Scientist: What is the starting design, and how does it sit?

The target, a heme-binding protein from Alcaligenaceae: MKHNLFHIASLHQAIETVINEVKNDGLPPITVAIVDKEGNLVYFYKMDATPSRTINISISKAYTSVKMLSSTKDFNTRLHNERVTIIDFQDLKLTSIAGGIPIRIDDALVGGIGISGRKPDDDHKVAERILEEMIRCAANN

The starting nanobody: QVQLQESGGGLVQPGGSLRLSCAASGSDFSSSNRGWYRQPPGKQREWVATINSAGKTKYADSVKGRFAISRDNAKNTVYLQMNDLKPEDTAVYYCNALKKSRISWGQGTQVTVSS

Computed backbone of the complex, before any changes:
Amino acid sequence: MKHNLFHIASLHQAIETVINEVKNDGLPPITVAIVDKEGNLVYFYKMDATPSRTINISISKAYTSVKMLSSTKDFNTRLHNERVTIIDFQDLKLTSIAGGIPIRIDDALVGGIGISGRKPDDDHKVAERILEEMIRCAANN
Amino acid sequence: QVQLQESGGGLVQPGGSLRLSCAASGSDFSSSNRGWYRQPPGKQREWVATINSAGKTKYADSVKGRFAISRDNAKNTVYLQMNDLKPEDTAVYYCNALKKSRISWGQGTQVTVSS
Repeated sequence: MKHNLFHIASLHQAIETVINEVKNDGLPPITVAIVDKEGNLVYFYKMDATPSRTINISISKAYTSVKMLSSTKDFNTRLHNERVTIIDFQDLKLTSIAGGIPIRIDDALVGGIGISGRKPDDDHKVAERILEEMIRCAANN
Repeated sequence: QVQLQESGGGLVQPGGSLRLSCAASGSDFSSSNRGWYRQPPGKQREWVATINSAGKTKYADSVKGRFAISRDNAKNTVYLQMNDLKPEDTAVYYCNALKKSRISWGQGTQVTVSS
């Protein structure tokens, strides 16, 4: 199965669809970052009213999900359970704030999504919604 | 680890019906989103229908009113009821599952609509 979730036209369409939903759901605006399997930024979208601090936070969430092979929500739980801090990983780009998810197709890592601008659990839900739409739009190429 | 197996494909005349099944194994799928996609001969794969964990469905315009997706969580199975089939519906049909950011695909089942 060929999986081109990062075909830019399909990806942009998926993001626009979710952004239109976000504009109308009565919750704060968001910033979206998407990285490849190596953690390199491949897509970025910041809604107009979203604070500047969300730029690095969204990128860090996407990056962390790829490097740790888990959602940033699950990474937070891991830090607690293992009684270590994020500094122990010696990577300043990591974050444990929920809102980052890895993308896996048939167990192969493809990339990661990071969302910032809402409460962490709401950011996580938006990341999941974006992945749903990315899959749908990529198939329509 | 999720494994998906499609069944129910075959040869059918225009105007006929088929019901595709997609059985999942490995874990509980009540929390997953499930979908059907198809790849017509010589064309790119295209989306057909999705059903989320709450049972909400969405359809491609080309199949609205003719196709119905449903799920049976007790059997870990999703179905695609295809009615009023047309030659343009000829394709390999694939199912997928999305759970906790993991996407799994089935191997596909051939549907051929021909006189």

Colleague: All structures and outcomes here are computed, not measured. Numbering runs sequentially along each chain, without an antibody scheme. The binder's CDR3 lies along a target strand, with S101 and I103 making backbone hydrogen bonds to target R104, and I103 also to target D106. Binder N33, Y37, W47 and L98 meet the target helix spanning L131 to R136.

Scientist: What do the swaps N96I and I103G do in CDR3?

Colleague: Predicted affinity falls sharply, and the model finds no reliable pose. Binder N96 only grazes target I135, whereas I103 pairs with the target backbone and rests against target I105, L131 and I135. Glycine may make that stretch too flexible, though either swap could be responsible.

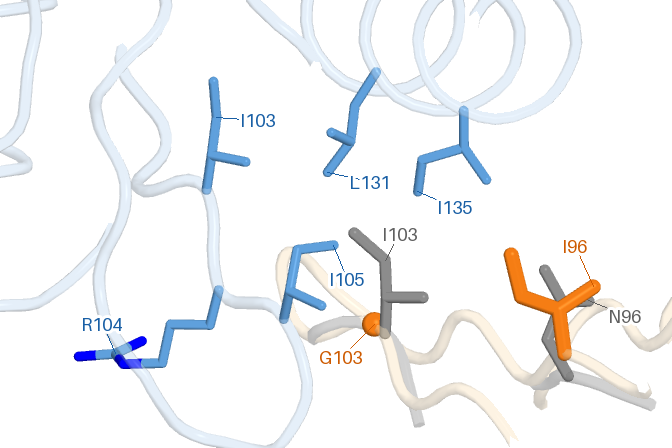
I103G and N96I near target I105, L131 and I135, with old side chains gray, new ones orange and target residues blue. The close-ups each come from a single predicted structure, whose polar contacts are dashed; the text follows the consensus of the predictions, so the two can differ.

Scientist: And N96S with I103L?

Colleague: This mutant ranks lower than the start. Leucine keeps the backbone bonds and touches target I105 and I135, but not L131, while S96 has no stable partner. New links from binder R45 to target H3 and binder K100 to target D74 apparently do not compensate.

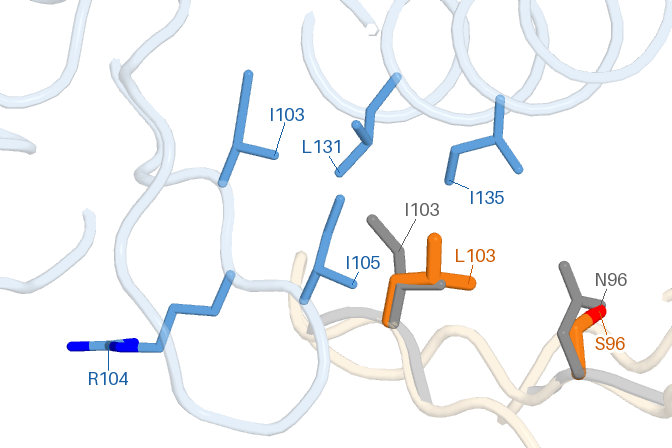
I103L and N96S beside target I105, L131 and I135.

Scientist: What about R102F and S104D?

Colleague: Predicted affinity is much lower, and the binder sits differently. Binder R102's salt bridge to target D107 is gone, as is S104's light touch on target D106. Both new residues lie against target K2, with F102 also reaching target N4. The bridge may help hold the original pose.

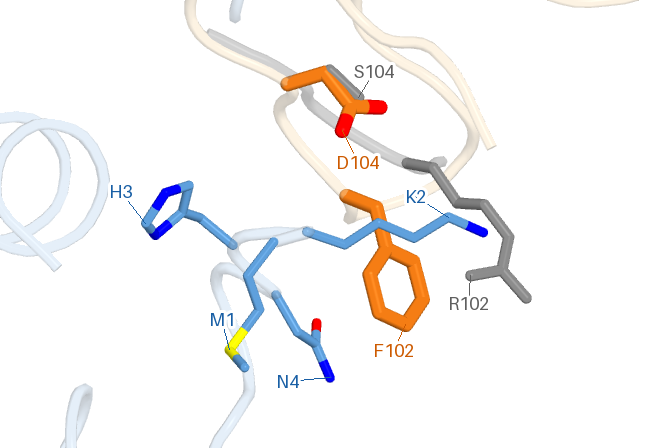
R102F and S104D near target K2 and N4, with the old binder laid onto the new pose.

Scientist: How do L98Q and I103V fare?

Colleague: Predicted affinity falls. Glutamine keeps leucine's contacts with target L131 and E132 but loses I135. Valine preserves the backbone pairing but loses target L131. A polar amide may suit this partly hydrophobic helix face poorly.

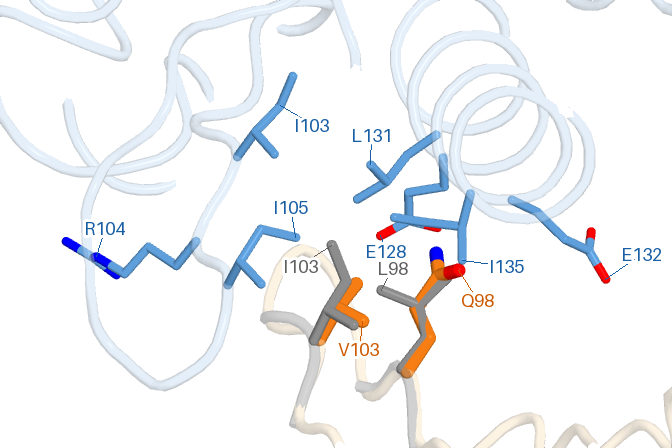
L98Q and I103V with target L131, E132 and I135.

Scientist: What happens with K100L and S101D?

Colleague: The mutant is far less likely to bind, by the model, and has no dependable pose. Binder K100 has no lasting contact to lose, but S101 touches target I101 and hydrogen-bonds to the backbone of target P102. Aspartate's side chain cannot donate such a bond, which may contribute.

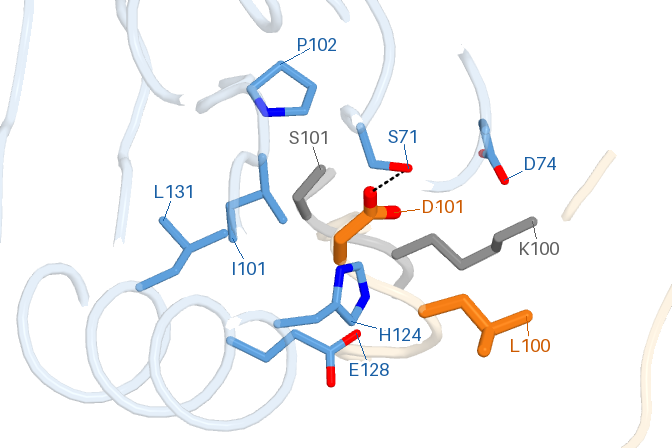
K100L and S101D near target D74, I101 and P102.

Scientist: And I103V paired with S104P?

Colleague: It ranks far lower, with no convincing placement. Valine keeps the backbone pairing in the earlier mutant, so suspicion falls on proline. Binder S104 hardly meets target D106, but a ring there could distort the neighboring paired backbone.

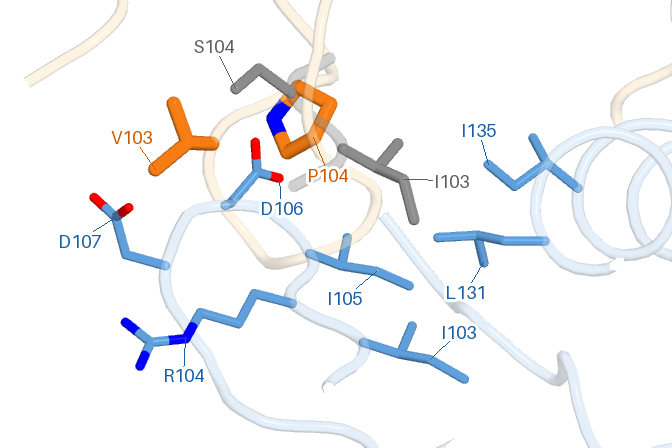
I103V and S104P laid onto the earlier pose, near target R104, I105 and D106.

Scientist: What about S101D with R102Q?

Colleague: Predicted affinity is lower. Aspartate gains a salt bridge to target R104 but loses serine's hydrogen bond to target P102. Glutamine replaces the salt bridge to target D107 with a hydrogen bond, and binder I103 loses target L131. The new charge pair seems not to cover those losses.

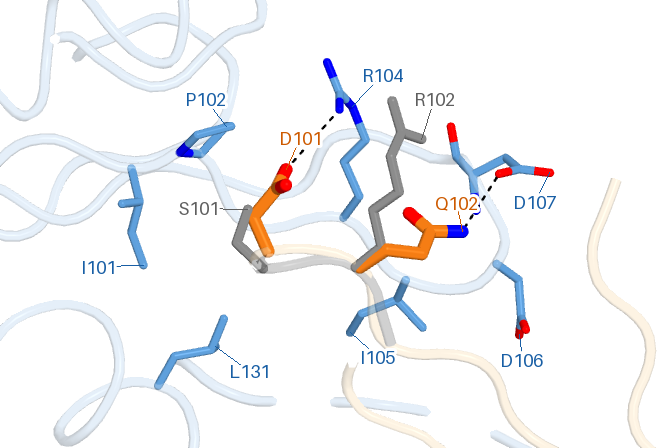
S101D and R102Q beside target P102, R104 and D107.

Scientist: How about N33I in CDR1, with S101Y?

Colleague: Predicted affinity rises, making this mutant the baseline. Tyrosine keeps the backbone bond to target R104, spreads across target S71, I101, P102, H124 and E128, and hydrogen-bonds to H124. Isoleucine trades a hydrogen bond to target E132 for packing. Binder R102 gains a bond to target D106 while binder W105 loses one, and binder I103 leaves target L131. The ring's broad contact plausibly drives the gain, but neither swap appears alone.

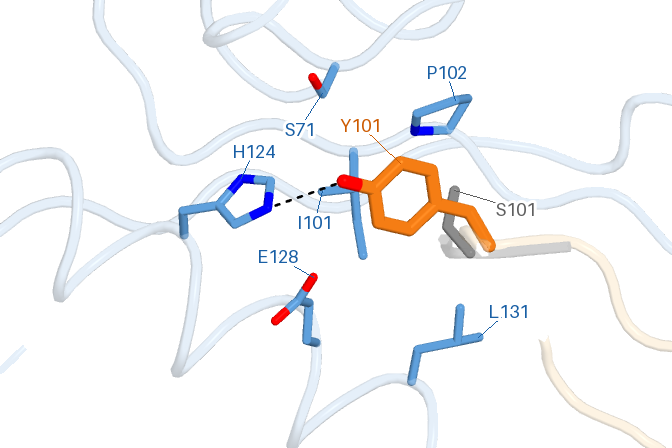
S101Y among target S71, I101, P102, H124 and E128.

Scientist: From that baseline, what do Y101H and I103Y do?

Colleague: Predicted affinity falls steeply, leaving no trustworthy pose. Histidine may be too short to reproduce tyrosine's contacts around target H124, while a ring at binder position 103 may crowd the spot where isoleucine meets target I135.

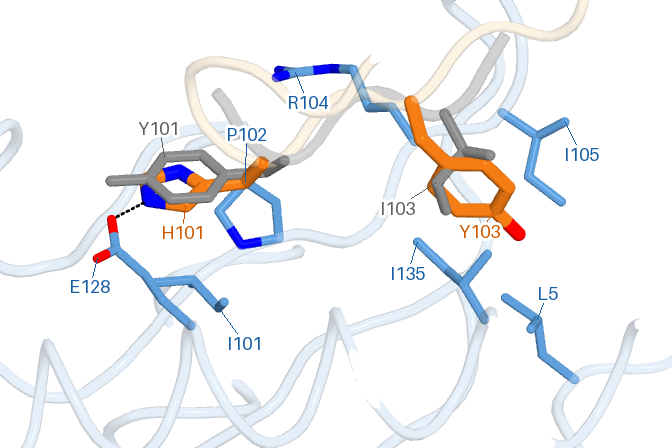
Y101H and I103Y near target P102, I105 and I135.

Scientist: And I33M with L98F?

Colleague: This ranks much lower. Methionine still touches target E132, and phenylalanine still meets target L131, E132 and I135. Binder W105 regains its bond to target D106 as R102 loses its own. These similar contacts do not explain the drop.

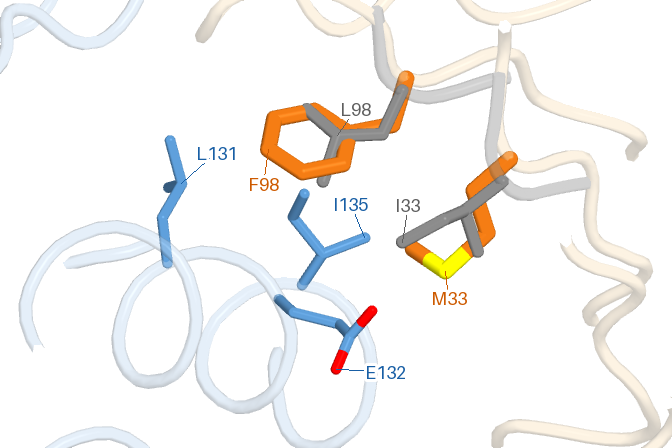
I33M and L98F beside target L131, E132 and I135.

Scientist: What comes of T57I in CDR2, with I103S?

Colleague: Predicted affinity is higher, and both swaps join the baseline. Serine retains the backbone bonds to target R104 and D106 and the contact with target I135, so a large hydrophobic side chain appears unnecessary here. Neither residue at binder position 57 holds a target contact. Binder W105 recovers its backbone bond to target D106, while L98 loses target I135. The source of the gain is unclear.

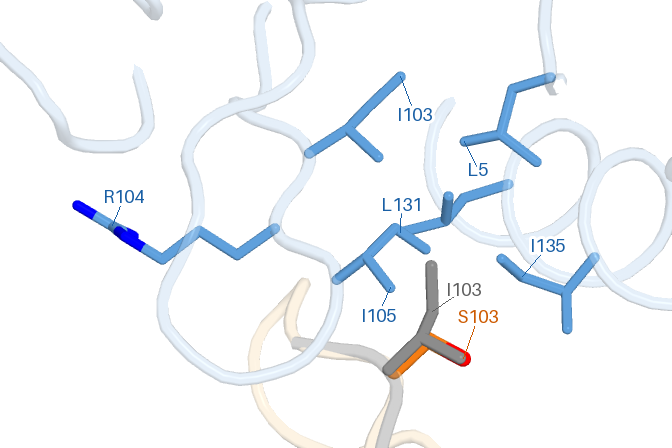
I103S with target R104, I105 and I135.

Scientist: What about L98M and Y101P?

Colleague: By the model, this mutant is much less likely to bind, and its placement is uncertain. Proline removes both the aromatic ring and the backbone NH, probably disturbing the pairing with target R104. Any effect of replacing leucine against target L131 and E132 cannot be separated out.

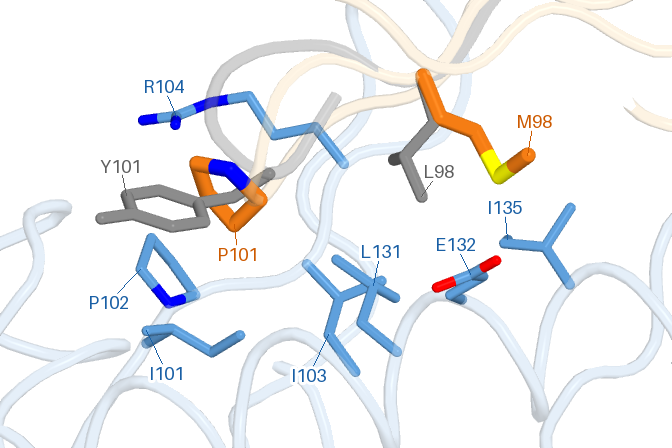
L98M and Y101P laid onto the earlier pose, near target P102, R104 and L131.

Scientist: And N96F with Y101F?

Colleague: Predicted affinity is far lower, with no settled pose. Binder F101 lacks the hydroxyl that presumably bonds to target H124, and F96 adds bulk where asparagine just brushes target I135. Either could matter.

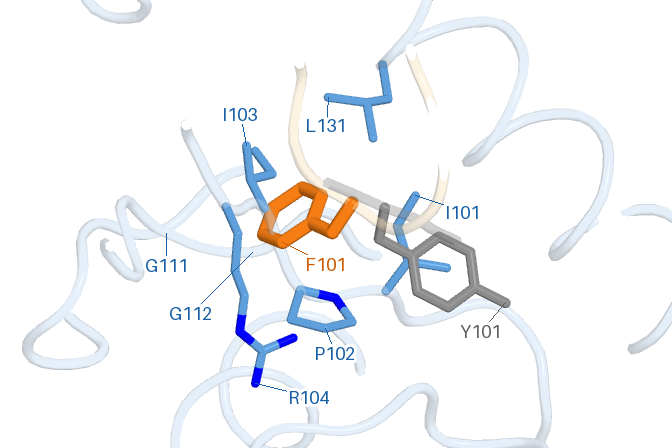
Y101F laid onto the earlier pose, near target I101, P102 and R104.

Scientist: How do R102K and S103E compare with the baseline?

Colleague: They rank far lower. Lysine keeps the salt bridge to target D107 but loses arginine's packing and its bond to target D106. Glutamate reaches target H3, and binder L98 regains target I135, yet binder positions 103 and 105 both lose their backbone bonds to D106. Loosening that target loop is a plausible cost.

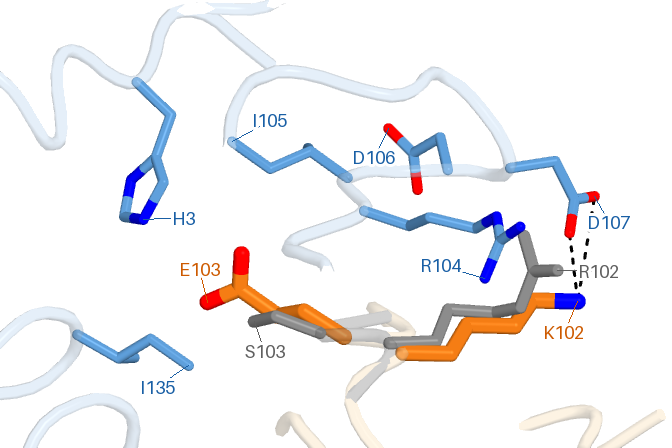
R102K and S103E beside target H3, D106 and D107.

Scientist: What do S32A in CDR1 and K58E in CDR2 do?

Colleague: The mutant is more likely to bind, by the model, and becomes the baseline. Binder K58 sits near target R129, positive against positive, whereas glutamate forms a salt bridge with target R136. Binder position 32 has no steady contact either way, so the charge reversal is the likelier cause.

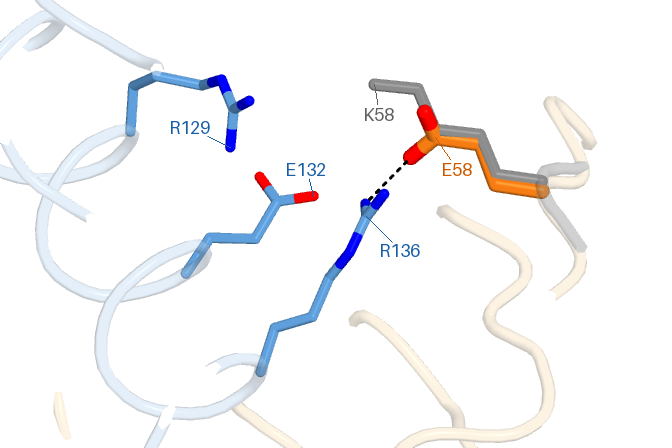
K58E with target R129, E132 and R136.

Scientist: And L98Q with S103R?

Colleague: Predicted affinity falls a long way, and no clear pose emerges. Glutamine again puts a polar group where leucine meets target L131 and E132, and arginine may be too long for serine's place beside target I135.

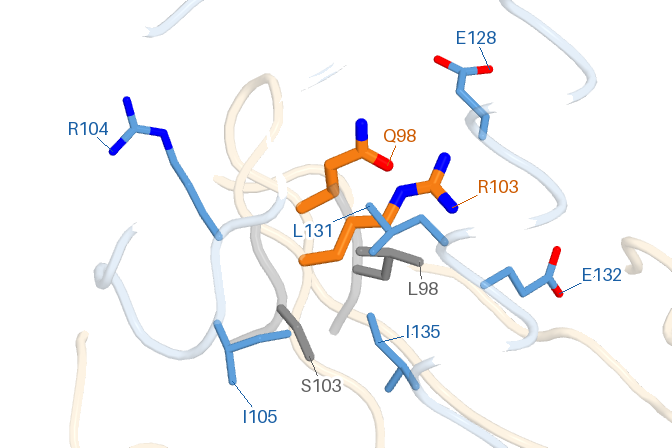
L98Q and S103R near target L131, E132 and I135.

Scientist: Which design ranks highest overall?

Colleague: The baseline carrying S32A, N33I, T57I, K58E, S101Y and I103S. Its predicted affinity is far higher than the start's, and its interface is modelled with confidence.

Its sequence: QVQLQESGGGLVQPGGSLRLSCAASGSDFSSAIRGWYRQPPGKQREWVATINSAGKIEYADSVKGRFAISRDNAKNTVYLQMNDLKPEDTAVYYCNALKKYRSSWGQGTQVTVSS

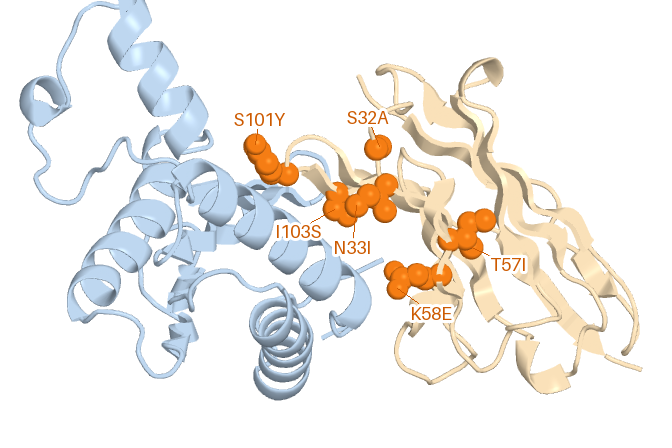
The final complex, with the target pale blue, the binder pale orange and side chains that differ from the start as orange spheres.

Scientist: What does this target want from a binder?

Colleague: The predictions favor a CDR3 whose backbone pairs with target R104 and D106 through binder positions 101 and 103. They favor tyrosine at 101 reaching target H124, arginine at 102 engaging target D106 and D107, and a compact residue such as serine at 103. Against the target helix, they favor binder leucine at 98, isoleucine at 33 and an acid at 58 facing target R136. Binder framework residues Y37, R45, W47 and W105 complete the interface.

Because the swaps come in pairs, individual preferences remain inferences. Still, the predictions argue against proline or glycine in and beside the paired stretch, aspartate at 101, large or charged residues at 103, and polar or aromatic replacements at 98.